The target is a Tetracyclin repressor-like C-terminal domain-containing protein from Streptomyces.

Target sequence: MEDTRLAFERATEGAEGSEQALYAMAGAYARLRSAHPETLLMQMQGYALVAATEAQGDDRIGKLVRAGWTRLWETVRLPLGADADEATAFLAHGMLINTLTVIGLPADCREAGR

Starting minibinder: GLKEKIKKMVESLLEVFKKYGPPPPPYTKEEAALLAALMKKLIELGIALKEGDEEAADKIVDEILEITDKLS

This is the structural model for those sequences.
């Protein structure tokens, strides 16, 4: 997750406004998916583990995963004008694309969230 | 058809991910159970699609839609 955070910071260094920042981060994310496809399943499994352990009343894993995602979310939010909803939407679309990639769905389905 | 169901599923998943995804909020017990079931069904869907088992895939998509409705 730190590699993703650093990639977003680098991608947005020259961005003028939230639209450029968004496209720059989307491009960096796409390159990370291509370079490290193994991390897509690991992220999905991480969410499944948080959900399963918290269903049993154990929040230890959830706290760790949440802290890491919160740091990434803050990194995304800053170049988007500190907008919480835009940061959440960007990361939710990223999560959707990762999920669809893991389960082998076509690229046009992966872009349906627009 | 199955393709159209999958597109509806994708739209529903986006809304769930916006509400419960990154960063994940502390989940209630009911939310955690539904999200755990959702993640398991998504992996099962991937297996069914890889094996070309469209009947299984169709049933799994229906189950995912039921879960996302409960999370809406």
């Amino acid at each position: 997750m730190e590699d993703t955070r650093l990639a977003f910071e680098r991608a947005t260094e020259g961005a003028e406004g939230s639209e450029q920042a968004l496209y720059a981060m989307a491009g960096a994310y796409a390159r990370l998916r291509s370079a490290h496809p193994e991390t897509l399943l690991m992220q999905m499994q991480g969410y499944a583990l948080v959900a399963a352990t918290e269903a049993q009343g154990d929040d230890r894993i959830g706290k760790l995963v949440r802290a890491g995602w919160t740091r990434l979310w803050e990194t995304v939010r800053l170049p988007l004008g500190a907008d919480a909803d835009e940061a959440t939407a960007f990361l939710a679309h990223g999560m959707l694309i990762n999920t669809l990639t893991v389960i082998g769905l076509p690229a046009d389905c992966r872009e349906a969230g627009r | 058809g199955l393709k159209e169901k999958i597109k509806k599923m994708v739209e529903s998943l986006l809304e769930v991910f916006k509400k419960y995804g990154p960063p994940p909020p502390p989940y209630t017990k009911e939310e955690a159970a539904l999200l755990a079931a959702l993640m398991k069904k998504l992996i099962e869907l991937g297996i069914a699609l890889k094996e070309g088992d469209e009947e299984a895939a169709d049933k799994i998509v229906d189950e995912i839609l039921e879960i996302t409705d409960k999370l809406s």

Every structure and binding effect here, however believable, is computed rather than measured.

## F17D and P26Q

We begin in the binder's first helix, where F17 lies against target A92, M95, L96 and T99. P26, in the following loop, only grazes target E54 and R66. With both replaced, predicted binding is far weaker. No reliable bound structure emerges, but burying a charged aspartate in that largely nonpolar patch would probably be costly.

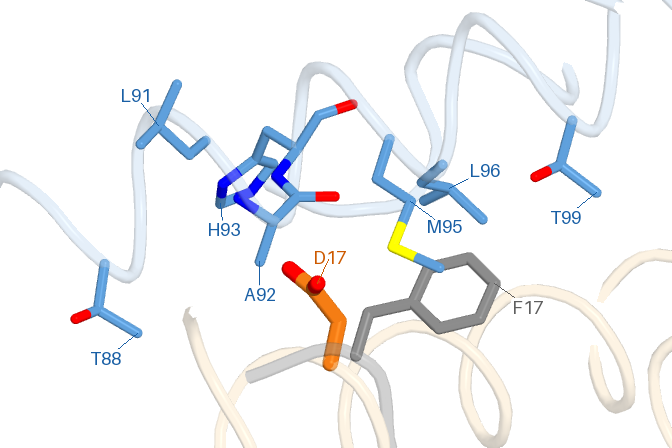
F17D overlaid on the earlier pose near target A92, M95, L96 and T99, with the old side chain gray, the new one orange and target residues blue. Each close-up shows one of several predicted models, with close polar atoms joined by dashes; the discussion ignores those that don't recur across predictions.

## K18H and Y20E

On the same helix, K18 rests on target A92, while Y20 has no lasting target contact. The modelled interface deteriorates sharply, and the binder cannot be placed with confidence. The contacts don't tell us which edit is responsible.

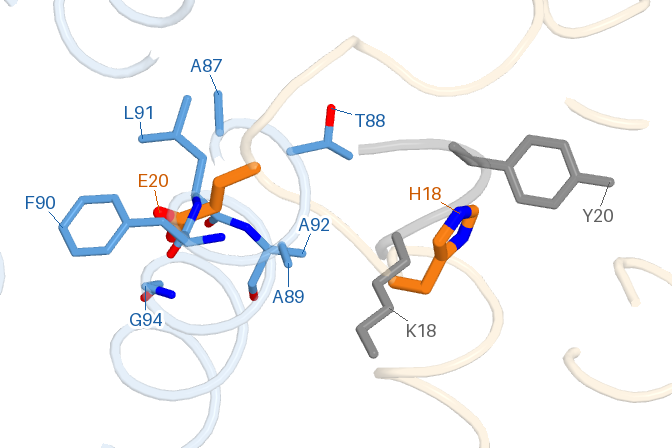
K18H and Y20E overlaid on the earlier pose, near target T88, L91 and A92.

## F17N and P23E

Now F17, over target A92, M95, L96 and T99, becomes asparagine, and loop residue P23, against target W73, becomes glutamate. The pair is predicted to impair binding severely, again leaving no trustworthy pose. Even an uncharged polar group may be a poor substitute for the ring, though P23E could contribute.

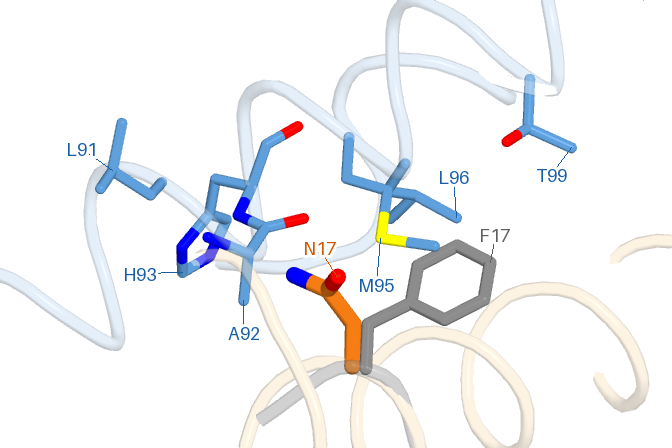
F17N overlaid on the earlier pose, facing target A92, M95, L96 and T99.

## P24E and P26E

In the loop, P24 touches target Y47, R66 and W69, and its backbone hydrogen-bonds to R66. P26 skims target E54 and R66. This mutant is predicted to destabilize the complex. Neither glutamate holds a contact, even with the target's arginine, and binder P22 shifts toward target W73 and T88. Lost proline packing and rigidity are plausible causes.

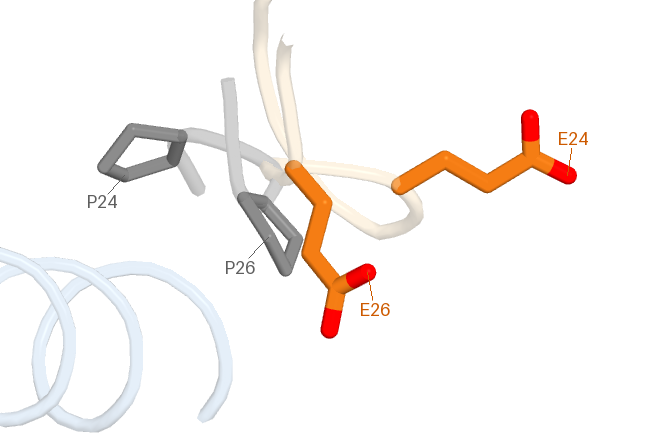
P24E and P26E, with the old binder overlaid on the new pose.

## K18V and L42S

K18 meets target A92, and L42, on the second helix, meets target T99. Predicted binding is much weaker, with no dependable pose, so the starting design remains the incumbent, our best so far. Serine may give up useful hydrophobic packing, but both mutants at position 18 have fared badly, so either edit could matter.

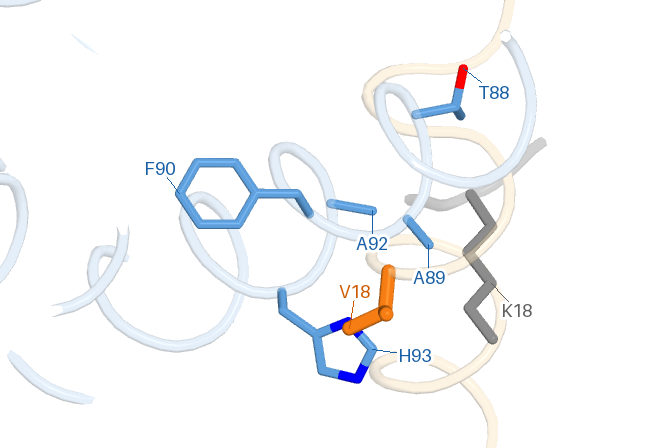
K18V overlaid on the earlier pose, beside target T88, A89 and A92.

## V10E and M39F

V10, on the first helix, contacts target L96 and L100. M39, on the second, contacts target Y47 and A48. The modelled interface improves, and both edits enter the incumbent. F39 keeps methionine's partners and adds target M44 and M95. E10 retains only L100, and binder L14 also loses target L96. The likelier source of the gain is the phenyl ring filling a hydrophobic hollow.

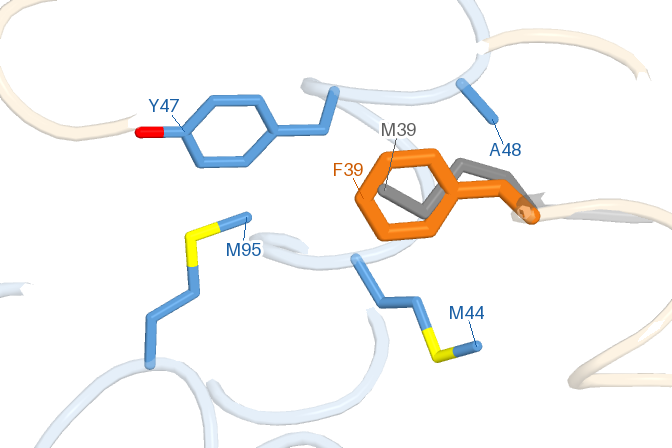
M39F among target M44, Y47, A48 and M95.

## P22L and P26E

Back in the loop, P22 sits against target W69, L91 and A92, and P26 brushes target R66. These edits are predicted to diminish binding. L22 keeps only W69, which binder P24 loses, and E26 stays marginal. Leucine may fit this spot poorly, or removing both prolines may loosen the loop.

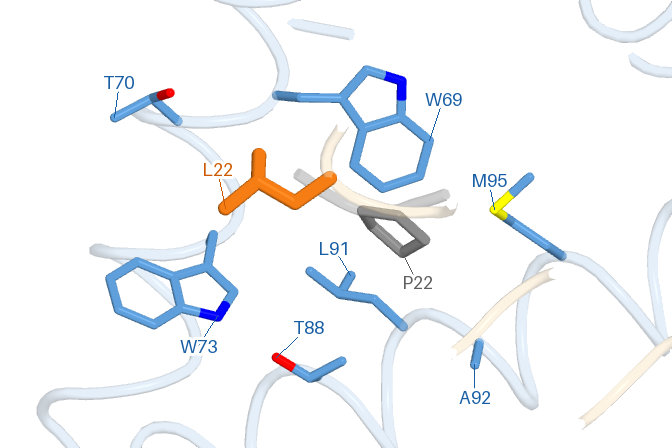
P22L near target W69, L91 and A92.

## Y27L and G46A

The loop's Y27 leans on target V50 and makes a backbone hydrogen bond to target E54. G46, in the second helix, hardly reaches target I103. Here predicted binding is weaker. A46 does settle on I103, but L27 loses both V50 and the hydrogen bond, suggesting that tyrosine helps seat this end of the loop.

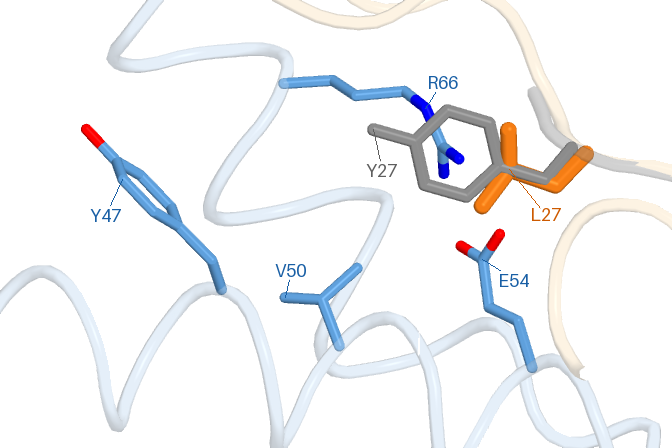
Y27L with target Y47, V50, E54 and R66.

## Y27I and F39P

We change Y27 again, beside target V50 and E54, together with F39, which spans target M44, Y47, A48 and M95. The modelled interface deteriorates. I27 touches target Y47, P39 touches target L41 and M44, and the loop's backbone hydrogen bonds to target E54 and R66 disappear. Proline cannot fill the ring's space and probably distorts the helix.

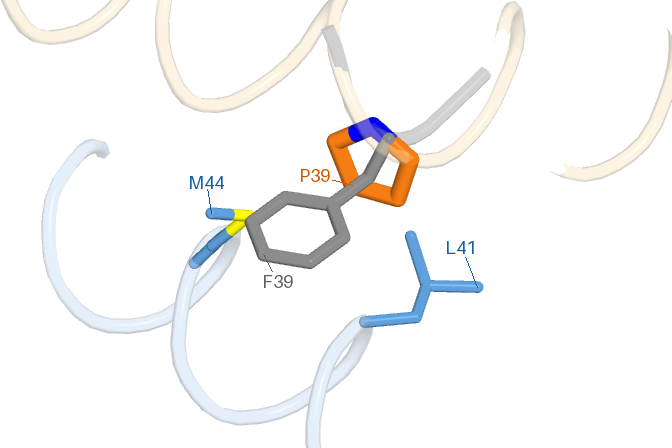
F39P near target L41 and M44, with the old binder overlaid on the new pose.

## P23V and L49F

P23 lies against target W69 and W73, while L49, on the second helix, meets target L105. The combination is predicted to impair binding. F49 adds target I103, but V23 and its neighbor P24 both lose W69. Contact with that tryptophan may be worth more than the added bulk at 49.

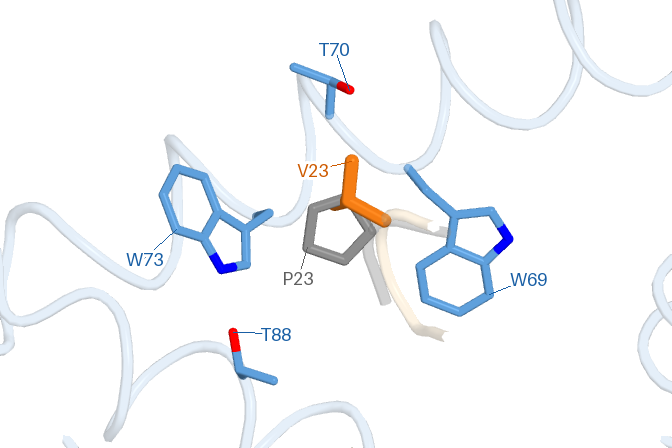
P23V beside target W69, T70 and W73.

## E10V and P24F

E10, on target L100, reverts to valine, and P24, on target R66 and W69, becomes phenylalanine. Predicted binding is about the same, and we keep the incumbent. V10 regains target L96, and F24 adds target Y47 and M95. However, binder Y27 loses its hydrogen bond to target E54, and binder P23 leaves W69, so gains and losses may cancel.

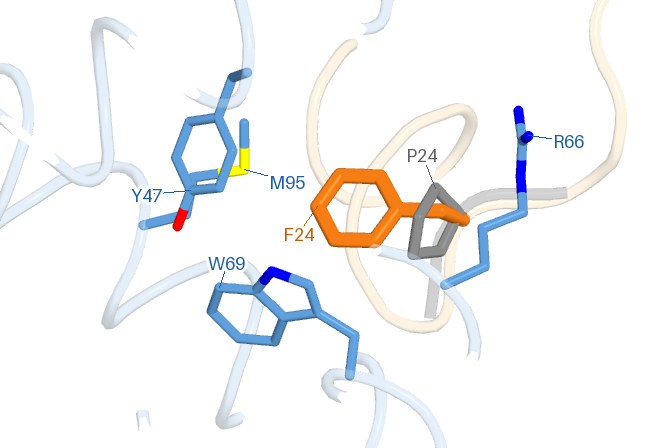
P24F among target Y47, R66, W69 and M95.

## A33P and L35I

Early in the second helix, A33 and L35 make only glancing contact with target A55 and A51, respectively. This mutant is predicted to stabilize the complex and becomes the incumbent. I35 now rests on A51 and binder I43 reaches target L41, although binder F17 loses target T99. P33 stays peripheral. Isoleucine's branching may fit better, or proline may steady the start of the helix; we cannot separate the two.

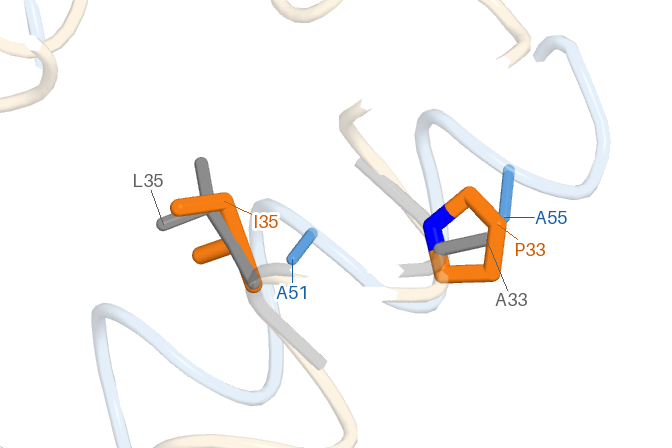
L35I and A33P opposite target A51 and A55.

## E10Y and F39Y

Tyrosine replaces both E10, on target L100, and F39, among target M44, Y47, A48 and M95. Predicted binding is weaker. Y10 adds target L105 and a hydrogen bond to the backbone of target P106, yet Y39 loses both methionines. Their nonpolar surroundings probably disfavor the hydroxyl.

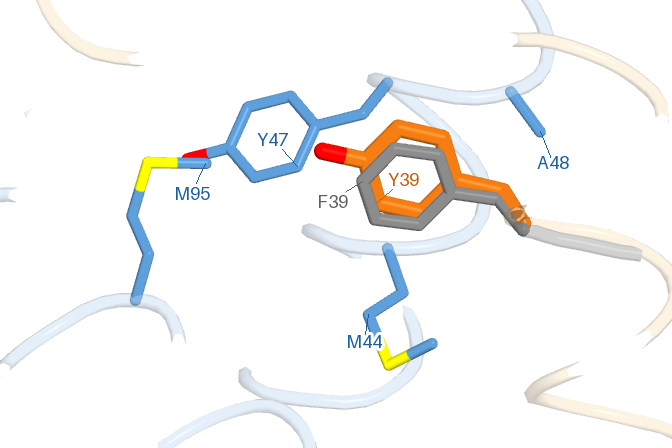
F39Y with target M44, Y47, A48 and M95.

## G21L and P26E

G21 ends the first helix, just grazing target Y47, and P26 now rests on target R66. The edits are predicted to destabilize the complex. L21 reaches target M95 while binder F39 loses it, and E26 ends up near the target's negatively charged D59. Crowding and charge repulsion could both contribute.

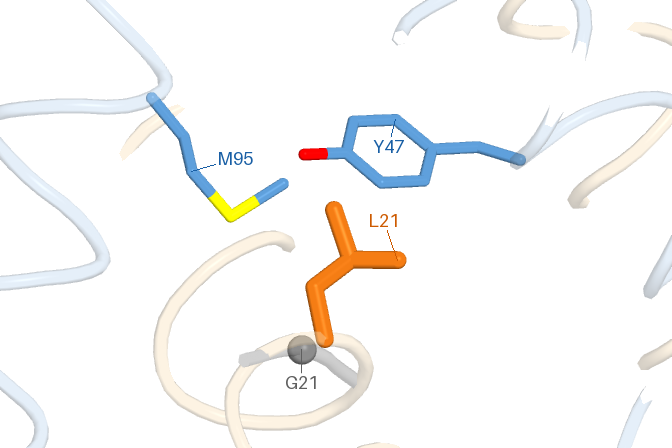
G21L near target Y47 and M95.

## L14R and F39P

L14, in the first helix, covers target A92 and H93, and F39 occupies its hollow by target M44, Y47, A48 and M95. The modelled interface deteriorates badly. R14 moves to target L96, P39 keeps only M44 and A48, and binder L45 leaves target I103. A charge on the hydrophobic face likely compounds the loss of the ring.

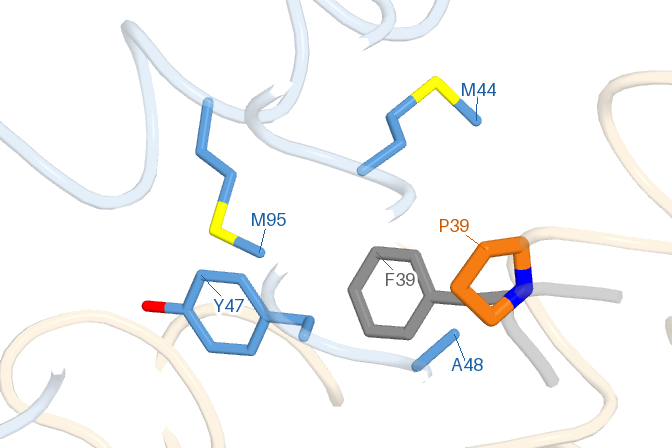
F39P facing target M44, Y47, A48 and M95.

## F17Y and P22I

F17 currently touches target A92, M95 and L96, and P22 touches target W69, L91 and M95. This pair is predicted to boost binding, and both edits are kept. Y17 preserves the ring's packing and hydrogen-bonds to target T99. I22 trades M95 for target T88 and A92, and the backbone of binder G21 bonds to target Y47, although binder P23 leaves target W69, T70 and W73. Unlike aspartate or asparagine, tyrosine offers polarity while keeping the ring, and isoleucine may suit the loop better than leucine. Either could explain the gain.

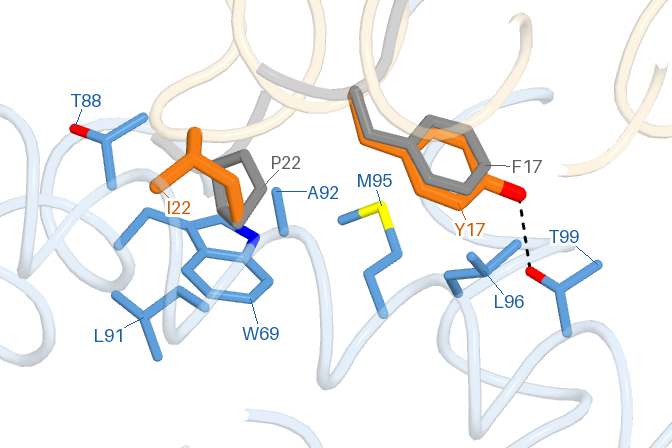
P22I and F17Y with target W69, T88, L91, A92, M95, L96 and T99.

## What this target wants

The best design carries V10E, F17Y, P22I, A33P, L35I and M39F, and its predicted binding is far stronger than the starting design's, with a confidently modelled interface.

Final minibinder: GLKEKIKKMEESLLEVYKKYGIPPPPYTKEEAPLIAALFKKLIELGIALKEGDEEAADKIVDEILEITDKLS

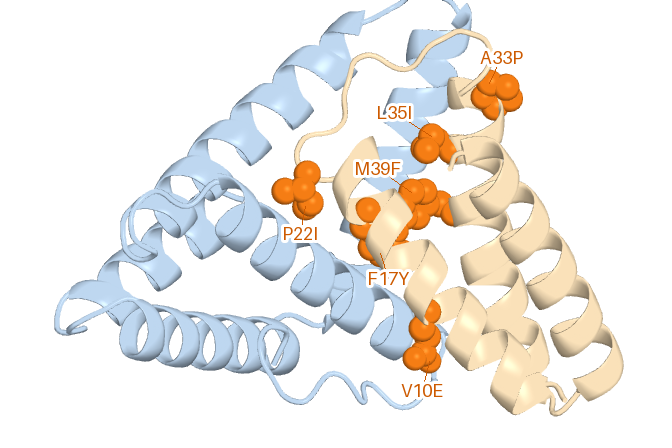
The whole final complex, with the target pale blue, the binder pale orange and side chains that differ from the start as orange spheres.

The predictions favor a largely hydrophobic face, with binder I6, L13, L14, L42, L45 and L49 covering the target from A92 to L105. They favor aromatic rings at binder positions 17 and 39: tyrosine at 17, where target T99 can partner the hydroxyl, and phenylalanine at 39, beside target M44 and Y47. Isoleucine suits position 22, against target W69 and L91, and position 35, against target A51. Position 10 appears more permissive.

In the loop, they favor proline or phenylalanine at 24 and tyrosine at 27, with the backbone placed to hydrogen-bond to target R66 and E54.

Because the edits came in pairs, blame on any one is tentative. Still, the predictions argue against small polar residues at 17 or 42, arginine at 14, replacing K18, glutamates in place of the loop prolines, and proline or tyrosine at 39.